Antibody substitutions at a loop lysine of bacterial HPr

A lysine in a loop between a helix and a strand marks this site on the target, a bacterial HPr family phosphocarrier protein. The binder was an antibody Fv, numbered sequentially along each chain. All structures and binding effects here were computed, and only experiments could confirm them.

Target sequence: MQTITYKITDPRGIHARPAGQLVKLISGYKSSCKMGKADQLIDGKRLLLVMKLAIQQGEEMVLQFDGPDEVEAAEAAKQFLQANL

Starting antibody: VH: EVQLQESGPSLVKPSQTLSLTCSVTGDSNTYYPWSWIRKFPGNKLEYMGYISPHGGAHYHPSLKSRISITRDTSKNQYYLQLNSVTTEDTATYYCARDDDDYWGQGTSVTVSS VL: DIVLTQSPATLSVTPGDSVSLSCRASQSVNNNLHWYQQKSHESPRLLIKYANERASGIPSRFSGSGSGTDFTLSINSVETEDFGMYFCQQDTKAPLTFGGGTKLEIK

A model of the two together, with the target as the first chain:
């Protein structure tokens, strides 16, 4: 299992366009993904659930990847977050 | 709705190369992994491998020396190539986006002289 | 390779019976264990994903439980359409593997 913690820097927090792009990126990996606040993780391949997270600027998001390509998936997600949120 | 259709020969001689095509219609699906899975006589399933949209194909180690999974995104097609076949490769071959439960109907391939 | 051992190999039941099918993994697969149904001359059909989540359109009489190495598929009040093969599948570690299957047949 690979775990990422990332502090959101975008003033709008998690919003529709980067949420959709993140879900699409993650969906290309076989590994499962759970994401959200540390005490409330949801399926990161489900766009509607990701949108409901409502994570704001300055808040930390946890992502967990578990599967055959978890290392690659985690690195790709980290780079996406750094570049877009 | 996504639809998958396998095509290729139903009979291949030993030592030849088996080549199958999966044609995908419906929604654009270029950002999902795509898999080949086969069912042997006797109801045993083997996960042959998959191709990632982010790069690379991933193969069952027992097939790695003779399998190739490729894609042509402009044609919405996915390909299986299996070299040096033997009678042990006789099976029904499925292409799938199995994470989302999309499967082709399967194509029966017999390897015999 | 992670070996998935399904038991029993064959389960003979009368419609209306409730049954449990077992899948044991040779090492932990966490919850990355999925259940498929395959009837004769049909493609596999996803029943349960991630040990306990019913796939879209799957009747509530199907349920999954377990984590780690021991998993169960339960069918409450078997219907005639349920007879066929059942496979578990893991995607925690490459190579991705299926269990050997359980045949559910009419008694």
């Amino acid at each position: 299992m690979q775990t990422i913690t990332y502090k959101i820097t975008d003033p709008r927090g998690i919003h529709a366009r980067p949420a959709g792009q993140l879900v699409k990126l993650i969906s290309g990996y076989k590994s499962s993904c759970k994401m959200g606040k540390a005490d409330q993780l949801i399926d990161g391949k489900r766009l509607l659930l990701v949108m409901k997270l409502a994570i704001q600027q300055g808040e930390e998001m946890v992502l967990q990847f578990d599967g055959p390509d978890e290392v690659e998936a985690a690195e790709a997600a980290k780079q996406f977050l750094q570049a877009n949120l | 709705e996504v639809q998958l259709q396998e095509s290729g020969p139903s009979l291949v001689k030993p030592s030849q190369t088996l080549s199958l095509t999966c044609s995908v219609t419906g929604d654009s699906n270029t950002y999902y992994p795509w898999s080949w899975i086969r069912k042997f006589p006797g109801n045993k399933l083997e996960y042959m491998g998959y191709i990632s949209p982010h790069g690379g194909a991933h193969y069952h180690p027992s097939l790695k020396s003779r399998i190739s999974i490729t894609r042509d995104t402009s044609k919405n097609q996915y390909y299986l190539q299996l070299n040096s076949v033997t009678t042990e490769d006789t099976a029904t071959y499925y292409c799938a986006r199995d994470d989302d439960d999309y499967w082709g109907q399967g194509t029966s391939v017999t390897v015999s002289s | 390779d992670i070996v998935l051992t399904q038991s029993p190999a064959t389960l003979s039941v009368t419609p209306g019976d409730s049954v449990s099918l077992s899948c044991r993994a040779s090492q932990s697969v966490n919850n990355n264990l999925h259940w498929y149904q395959q009837k004769s001359h049909e493609s596999p059909r996803l029943l349960i994903k991630y040990a306990n989540e019913r796939a879209s359109g799957i009747p509530s009489r199907f349920s999954g439980s377990g984590s780690g190495t021991d998993f169960t598929l339960s069918i409450n009040s078997v219907e005639t359409e349920d007879f066929g093969m059942y496979f578990c599948q893991q995607d925690t570690k490459a190579p991705l593997t299926f269990g050997g299957g359980t045949k559910l047949e009419i008694k």

In the starting model, target Lys30 formed salt bridges with heavy-chain Asp98 and Asp99, hydrogen-bonded to heavy-chain Tyr47, and lay against heavy-chain Pro33 and Tyr50. The heavy chain also covered target Lys24 to Tyr29, while the light chain met target Ser32, Asp66 and Pro68. Each candidate was built on the current lead, initially this antibody, and compared with it.

1. Heavy-chain Tyr31Phe and Tyr50Ala came first. Tyr31 had rested on target Lys24 and made a backbone hydrogen bond with target Gly28, while Tyr50 had flanked target Lys30. The calculation strongly disfavored the pair. The antibody could not be placed reliably, so no new contacts could be read. Removing the ring beside the lysine may have mattered, but the substitutions could not be separated.

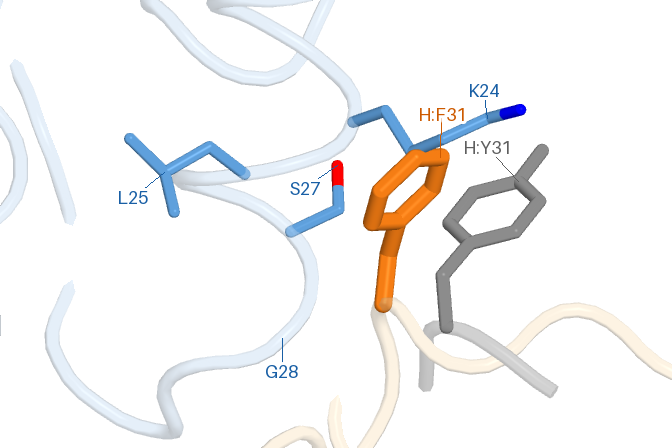
Heavy-chain Tyr31Phe, laid onto the earlier pose near target Lys24, Leu25, Ser27 and Gly28, with the old side chain gray, the new one orange and target residues blue. In every panel, a dashed line is a polar contact in that particular model; the text goes by what most predictions agree on, which may be fewer bonds.

2. Heavy-chain Tyr50Thr replaced the same ring, and heavy-chain Ser52Gly removed a side chain that had grazed target Gly28. Predicted affinity fell steeply. The antibody adopted another pose, with Thr50 against target Arg12 and Gly52 just reaching target Gln56. Small residues here perhaps left too little surface to hold the lysine loop.

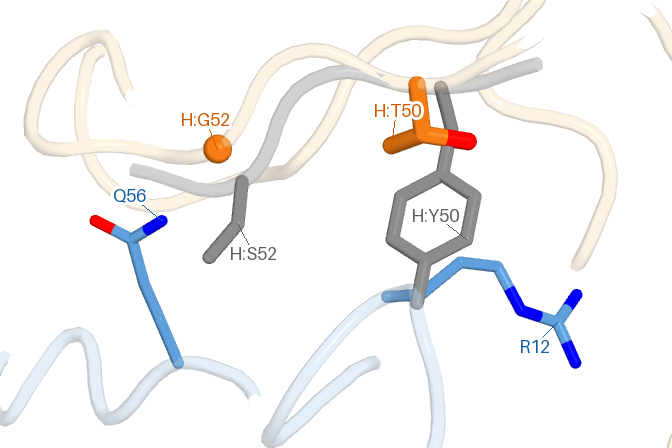
Heavy-chain Tyr50Thr and Ser52Gly near target Arg12 and Gln56, with the old binder laid onto the new pose.

3. Heavy-chain Ser52His enlarged that serine, while light-chain Asn32Leu replaced a hydrogen-bond partner of the target Asp66 backbone. The result was a large predicted loss. His52 bonded to the target Gly28 backbone and met target Tyr29, but heavy-chain His54 lost its bond to target Leu25, and heavy-chain Tyr32 left target Ser27. Leu32 could only lean on Asp66. Crowding in the heavy chain and lost polarity in the light chain were both plausible causes.

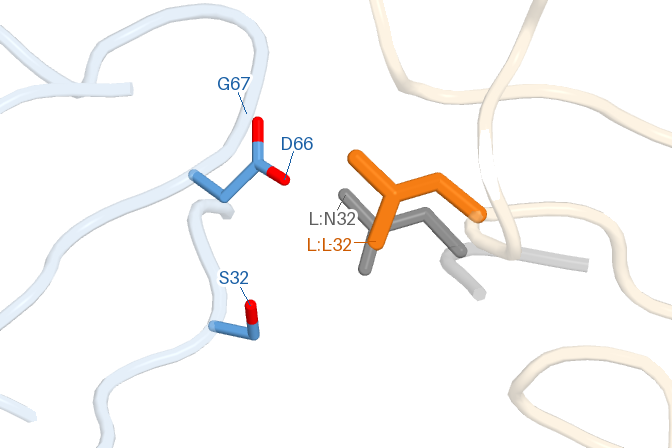
Light-chain Asn32Leu beside target Ser32, Asp66 and Gly67.

4. This candidate combined heavy-chain His54Phe and Asp98Ser. His54 had bonded to the target Leu25 backbone and packed against target Leu25, Gly28 and Tyr29; Asp98 had paired with target Lys30. Predicted affinity decreased. Phe54 kept the packing without the hydrogen bond, Ser98 hardly reached the lysine, and heavy-chain Asp99 lost its salt bridge too. Leaving the lysine's charge unpaired probably outweighed a new bond from heavy-chain Tyr50 to target Asp69.

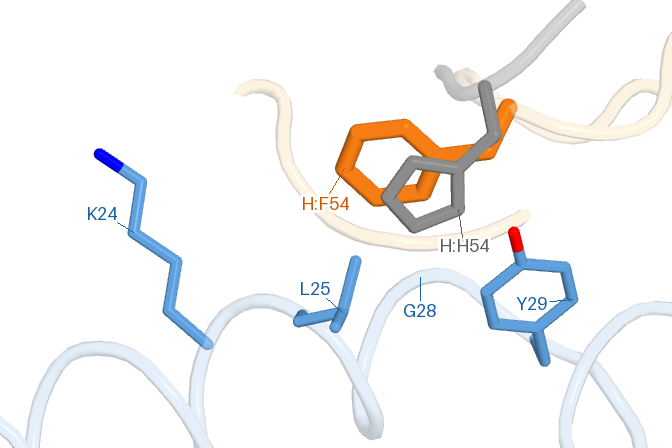
Heavy-chain His54Phe beside target Lys24, Leu25, Gly28 and Tyr29.

5. Heavy-chain Tyr31Phe, at the contact with target Lys24 and Gly28, was paired with heavy-chain Asp99Asn, which neutralized a salt-bridge partner of target Lys30. Predicted affinity dropped sharply. Asn99 bonded instead to the backbone of target Ser27 and Tyr29, Phe31 moved to target Leu25, and heavy-chain His54 let go of that leucine. Despite new bonds to target Asp69 and Glu72, the interface seemed to have slipped, possibly because its hold on the lysine had weakened.

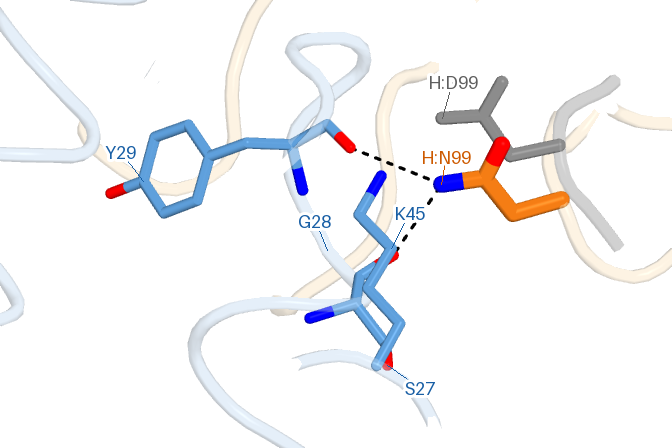
Heavy-chain Asp99Asn with target Ser27, Gly28, Tyr29 and Lys45, the old binder laid onto the new pose.

6. Light-chain Tyr50Val removed a ring lying on target Ser32, and light-chain Thr92Asn changed a residue skimming target Asp66, Gly67 and Pro68. The calculation disfavored this candidate. Val50 made no lasting contact, and Asn92 remained as peripheral as the threonine. Lost packing was one possible cause, though Asn92 could have contributed.

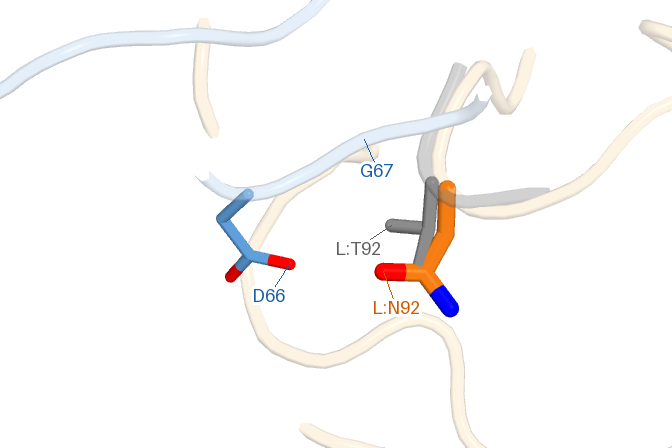
Light-chain Thr92Asn beside target Asp66 and Gly67.

7. Heavy-chain Pro53Ala altered a residue resting on target Gly28, and light-chain Thr92Ser trimmed the threonine near target Asp66 to Pro68. Predicted affinity rose, and this became the current lead. Ala53 kept the packing and added a backbone hydrogen bond to Gly28, plausibly because alanine has the amide hydrogen that proline lacks. Heavy-chain Tyr50 gained packing on target Pro68 and a bond to target Asp69. Ser92 stayed marginal, and its share was unknown.

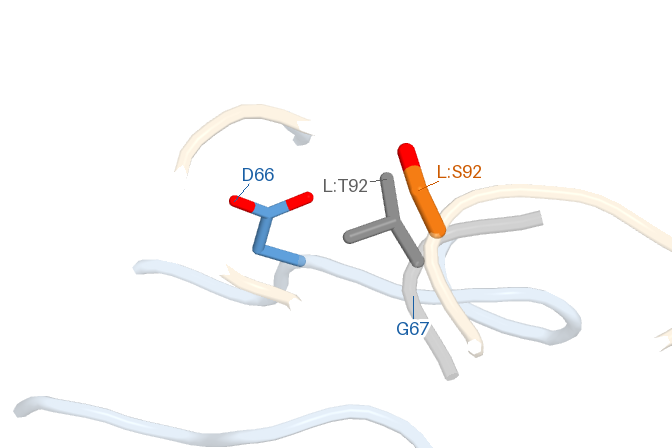
Light-chain Thr92Ser beside target Asp66 and Gly67.

8. Heavy-chain His54Leu replaced the histidine on target Leu25, Gly28 and Tyr29. Light-chain Asn32Arg lengthened a residue that now only brushed target Ser32, Asp66 and Gly67. Predicted affinity was essentially unchanged, and neither was kept. Leu54 retained only the Leu25 packing, whereas Arg32 bonded to target Ser32 and the backbone of target Lys30 and Asp66. Gains and losses may have cancelled.

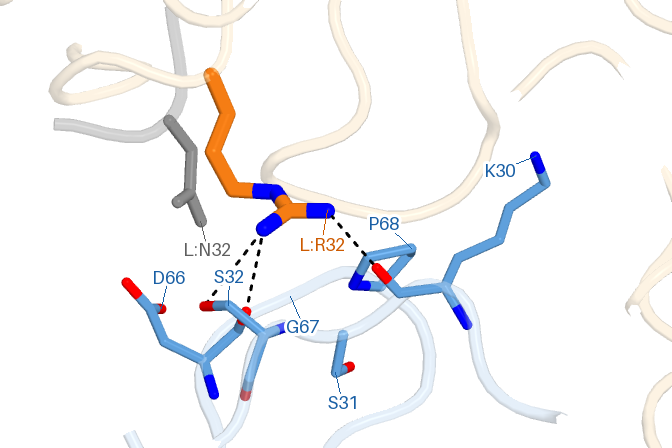
Light-chain Asn32Arg among target Lys30, Ser31, Ser32, Asp66, Gly67 and Pro68.

9. Heavy-chain Pro33Thr changed a residue touching target Gly28 and Lys30, while heavy-chain Tyr50Phe deleted the hydroxyl bonded to target Asp69. A predicted loss followed. Thr33 shifted from Gly28 to target Tyr29, and Phe50 packed against target Lys30, Pro68 and Asp69 with no hydrogen bond. Either the missing bond or the loss of proline's rigid fit could have been responsible.

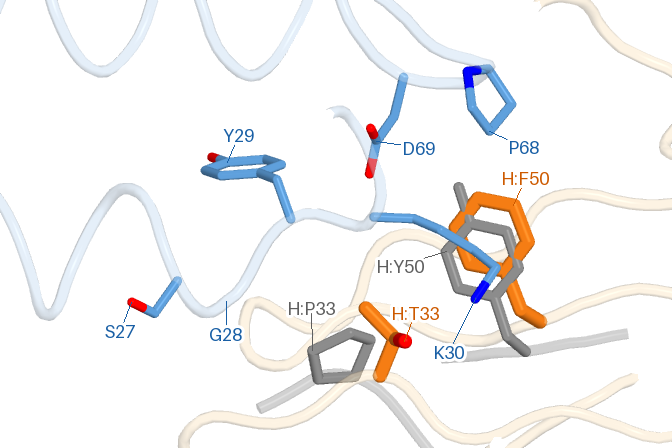
Heavy-chain Tyr50Phe and Pro33Thr with target Ser27 to Lys30, Pro68 and Asp69.

10. Heavy-chain Pro33Val changed the same proline, alongside light-chain Asp91Pro at the fringe of target Lys30, Gly67 and Pro68. Predicted affinity fell. Val33, like threonine, traded target Gly28 for Tyr29; Pro91 no longer reached the lysine; and heavy-chain Tyr50 lost its bond to target Asp69. The repeated shift suggested that branched side chains fitted less well than Pro33, although neither was tested alone.

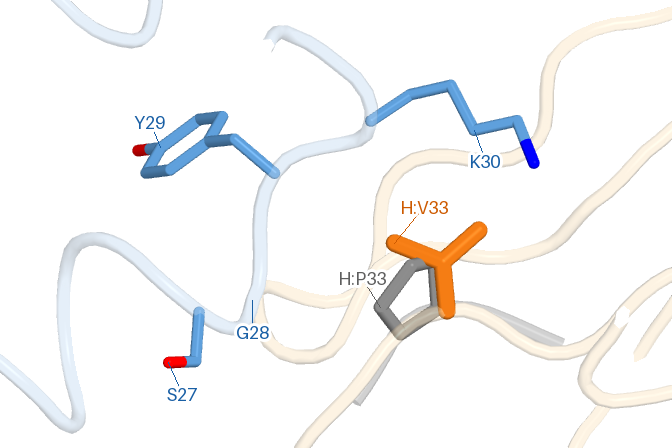
Heavy-chain Pro33Val beside target Ser27, Gly28, Tyr29 and Lys30.

11. Light-chain Asp91His and Ala94Leu enlarged residues that had only glanced against the target, near Lys30 and Pro68 respectively. The calculation showed no clear preference, so the current lead stood. His91 packed on target Lys30 and bonded to its backbone. Leu94 reached target Pro68, but heavy-chain Tyr50 lost that contact, so the packing was perhaps merely redistributed.

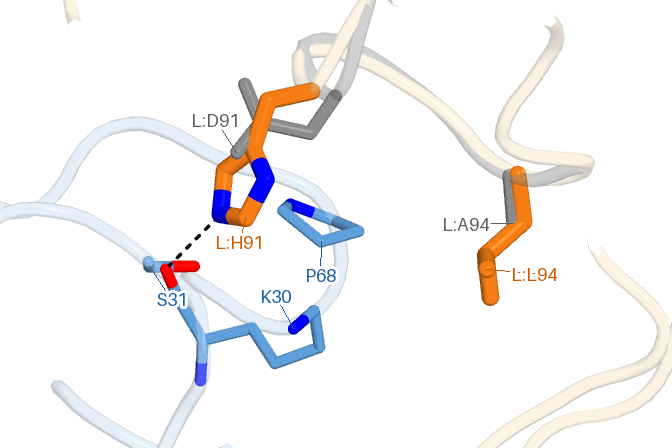
Light-chain Asp91His and Ala94Leu near target Lys30, Ser31 and Pro68.

12. Light-chain Ser92Val changed a residue skirting target Gly67 and Pro68, and light-chain Leu96Phe enlarged one packed on Pro68. The predicted loss was large. Val92 had no stable contact, while Phe96 touched both target Lys30 and Pro68. Across the interface, heavy-chain His54 lost hold of target Leu25 and Gly28, suggesting that added bulk had tilted the antibody off the helix.

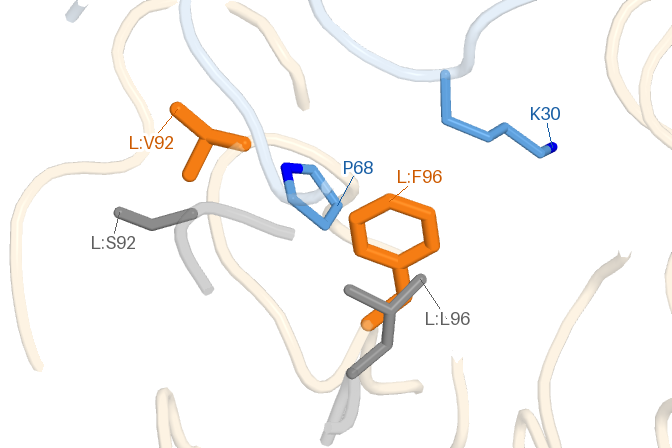
Light-chain Leu96Phe and Ser92Val near target Lys30 and Pro68.

13. Heavy-chain Tyr50Gln replaced the ring contacting target Lys30, Pro68 and Asp69, while light-chain Ala94Tyr added a ring at the edge of Pro68. Predicted affinity decreased. Tyr94 packed on Pro68 and light-chain Asp91 formed a salt bridge with Lys30, but Gln50 scarcely met the lysine. Heavy-chain Pro33 and Tyr47 lost it too, and heavy-chain Ala53 lost its backbone bond. The original ring had probably helped organize this pocket.

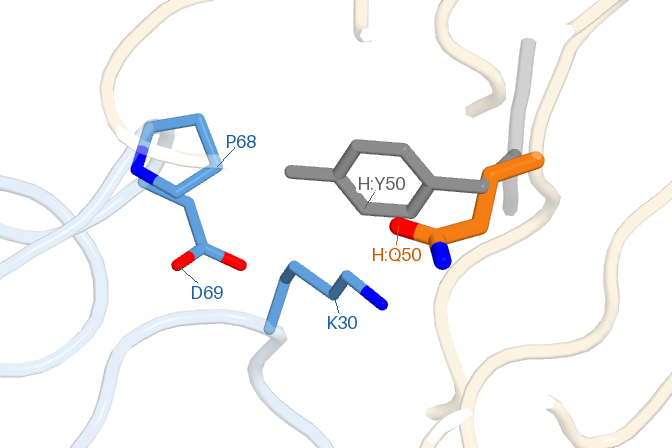
Heavy-chain Tyr50Gln with target Lys30, Pro68 and Asp69.

14. Heavy-chain Tyr50Trp put a larger ring in that position, and heavy-chain Ala53Ile enlarged the residue bonded to target Gly28. Predicted affinity held about level, and neither was carried forward. Trp50 preserved packing on target Lys30 and Pro68 without bonding to target Asp69. Ile53 lost contact, but heavy-chain Ser52 took up a bond to the Gly28 backbone. A broad aromatic face and this replacement bond may have compensated.

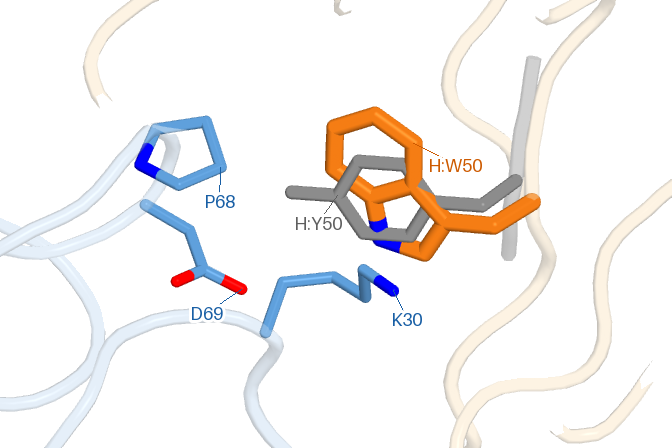
Heavy-chain Tyr50Trp with target Lys30, Pro68 and Asp69.

15. Heavy-chain Ser52Thr added a methyl group to the serine grazing target Gly28, and heavy-chain Gly56Thr placed a side chain where there had been no consistent contact. The calculation favored the pair, which became the current lead. Thr52 packed on target Tyr29, while Thr56 both touched and hydrogen-bonded to target Glu72. These compact side chains apparently extended the interface without disturbing it, though their separate contributions were unresolved.

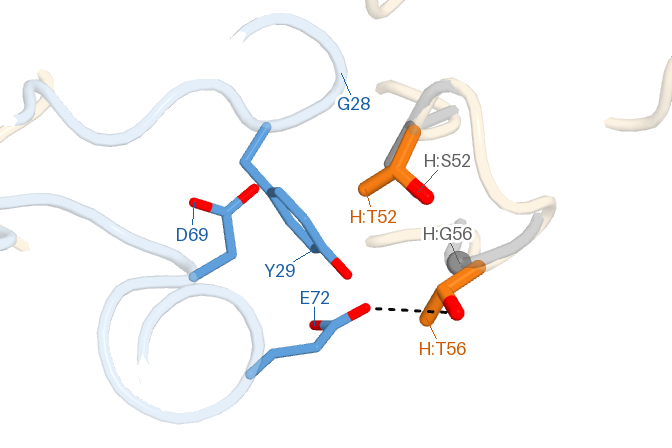
Heavy-chain Ser52Thr and Gly56Thr near target Gly28, Tyr29, Asp69 and Glu72.

16. Light-chain Asn30Lys replaced a hydrogen-bond partner of target Asp66, and light-chain Tyr50Thr removed the ring on target Ser32. Predicted affinity barely moved, so the current lead remained. The new lysine formed a salt bridge with Asp66, while Thr50, like valine earlier, made no lasting contact. The charge pair may have offset the lost packing, or the ring may have mattered little.

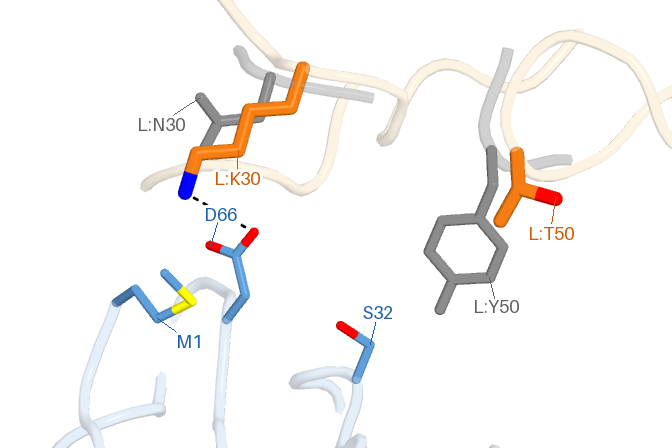
Light-chain Asn30Lys and Tyr50Thr near target Met1, Ser32 and Asp66.

Candidate 15 was the best overall, carrying heavy-chain Ser52Thr, Pro53Ala and Gly56Thr with light-chain Thr92Ser. It showed a large predicted gain over the starting antibody, and its interface was modelled with confidence.

Final antibody: VH: EVQLQESGPSLVKPSQTLSLTCSVTGDSNTYYPWSWIRKFPGNKLEYMGYITAHGTAHYHPSLKSRISITRDTSKNQYYLQLNSVTTEDTATYYCARDDDDYWGQGTSVTVSS VL: DIVLTQSPATLSVTPGDSVSLSCRASQSVNNNLHWYQQKSHESPRLLIKYANERASGIPSRFSGSGSGTDFTLSINSVETEDFGMYFCQQDSKAPLTFGGGTKLEIK

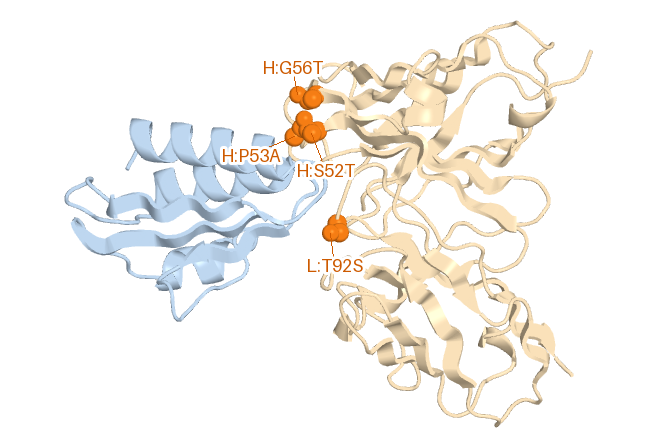
The final complex, with the target pale blue, the antibody pale orange and side chains differing from the start as orange spheres.

Since substitutions came in pairs, preferences at single positions remain inferences. Around target Lys30, the predictions favored keeping heavy-chain Asp98 and Asp99 for charge, Tyr47 for hydrogen bonding, and Pro33 and an aromatic residue at 50 for packing. Tyrosine there also bonded to target Asp69, and tryptophan appeared tolerable.

Along target Lys24 to Tyr29, they favored heavy-chain Tyr31, a compact Thr52, a small backbone donor in Ala53, and His54, which both packed and bonded. Target Glu72 suited hydrogen-bond donors, supplied by heavy-chain Thr56 and His58. Target Asp66 accepted polar or basic residues at light-chain 30 and 32, and target Pro68 suited light-chain Leu96, with a small Ser92 nearby.

The predictions argued against neutralizing the lysine's acidic partners, removing the ring at heavy-chain 50, replacing heavy-chain Tyr31 with phenylalanine or Pro33 with branched residues, and adding large rings at heavy-chain 52 or light-chain 96. They favored modest additions that left the contacts around target Lys30 intact.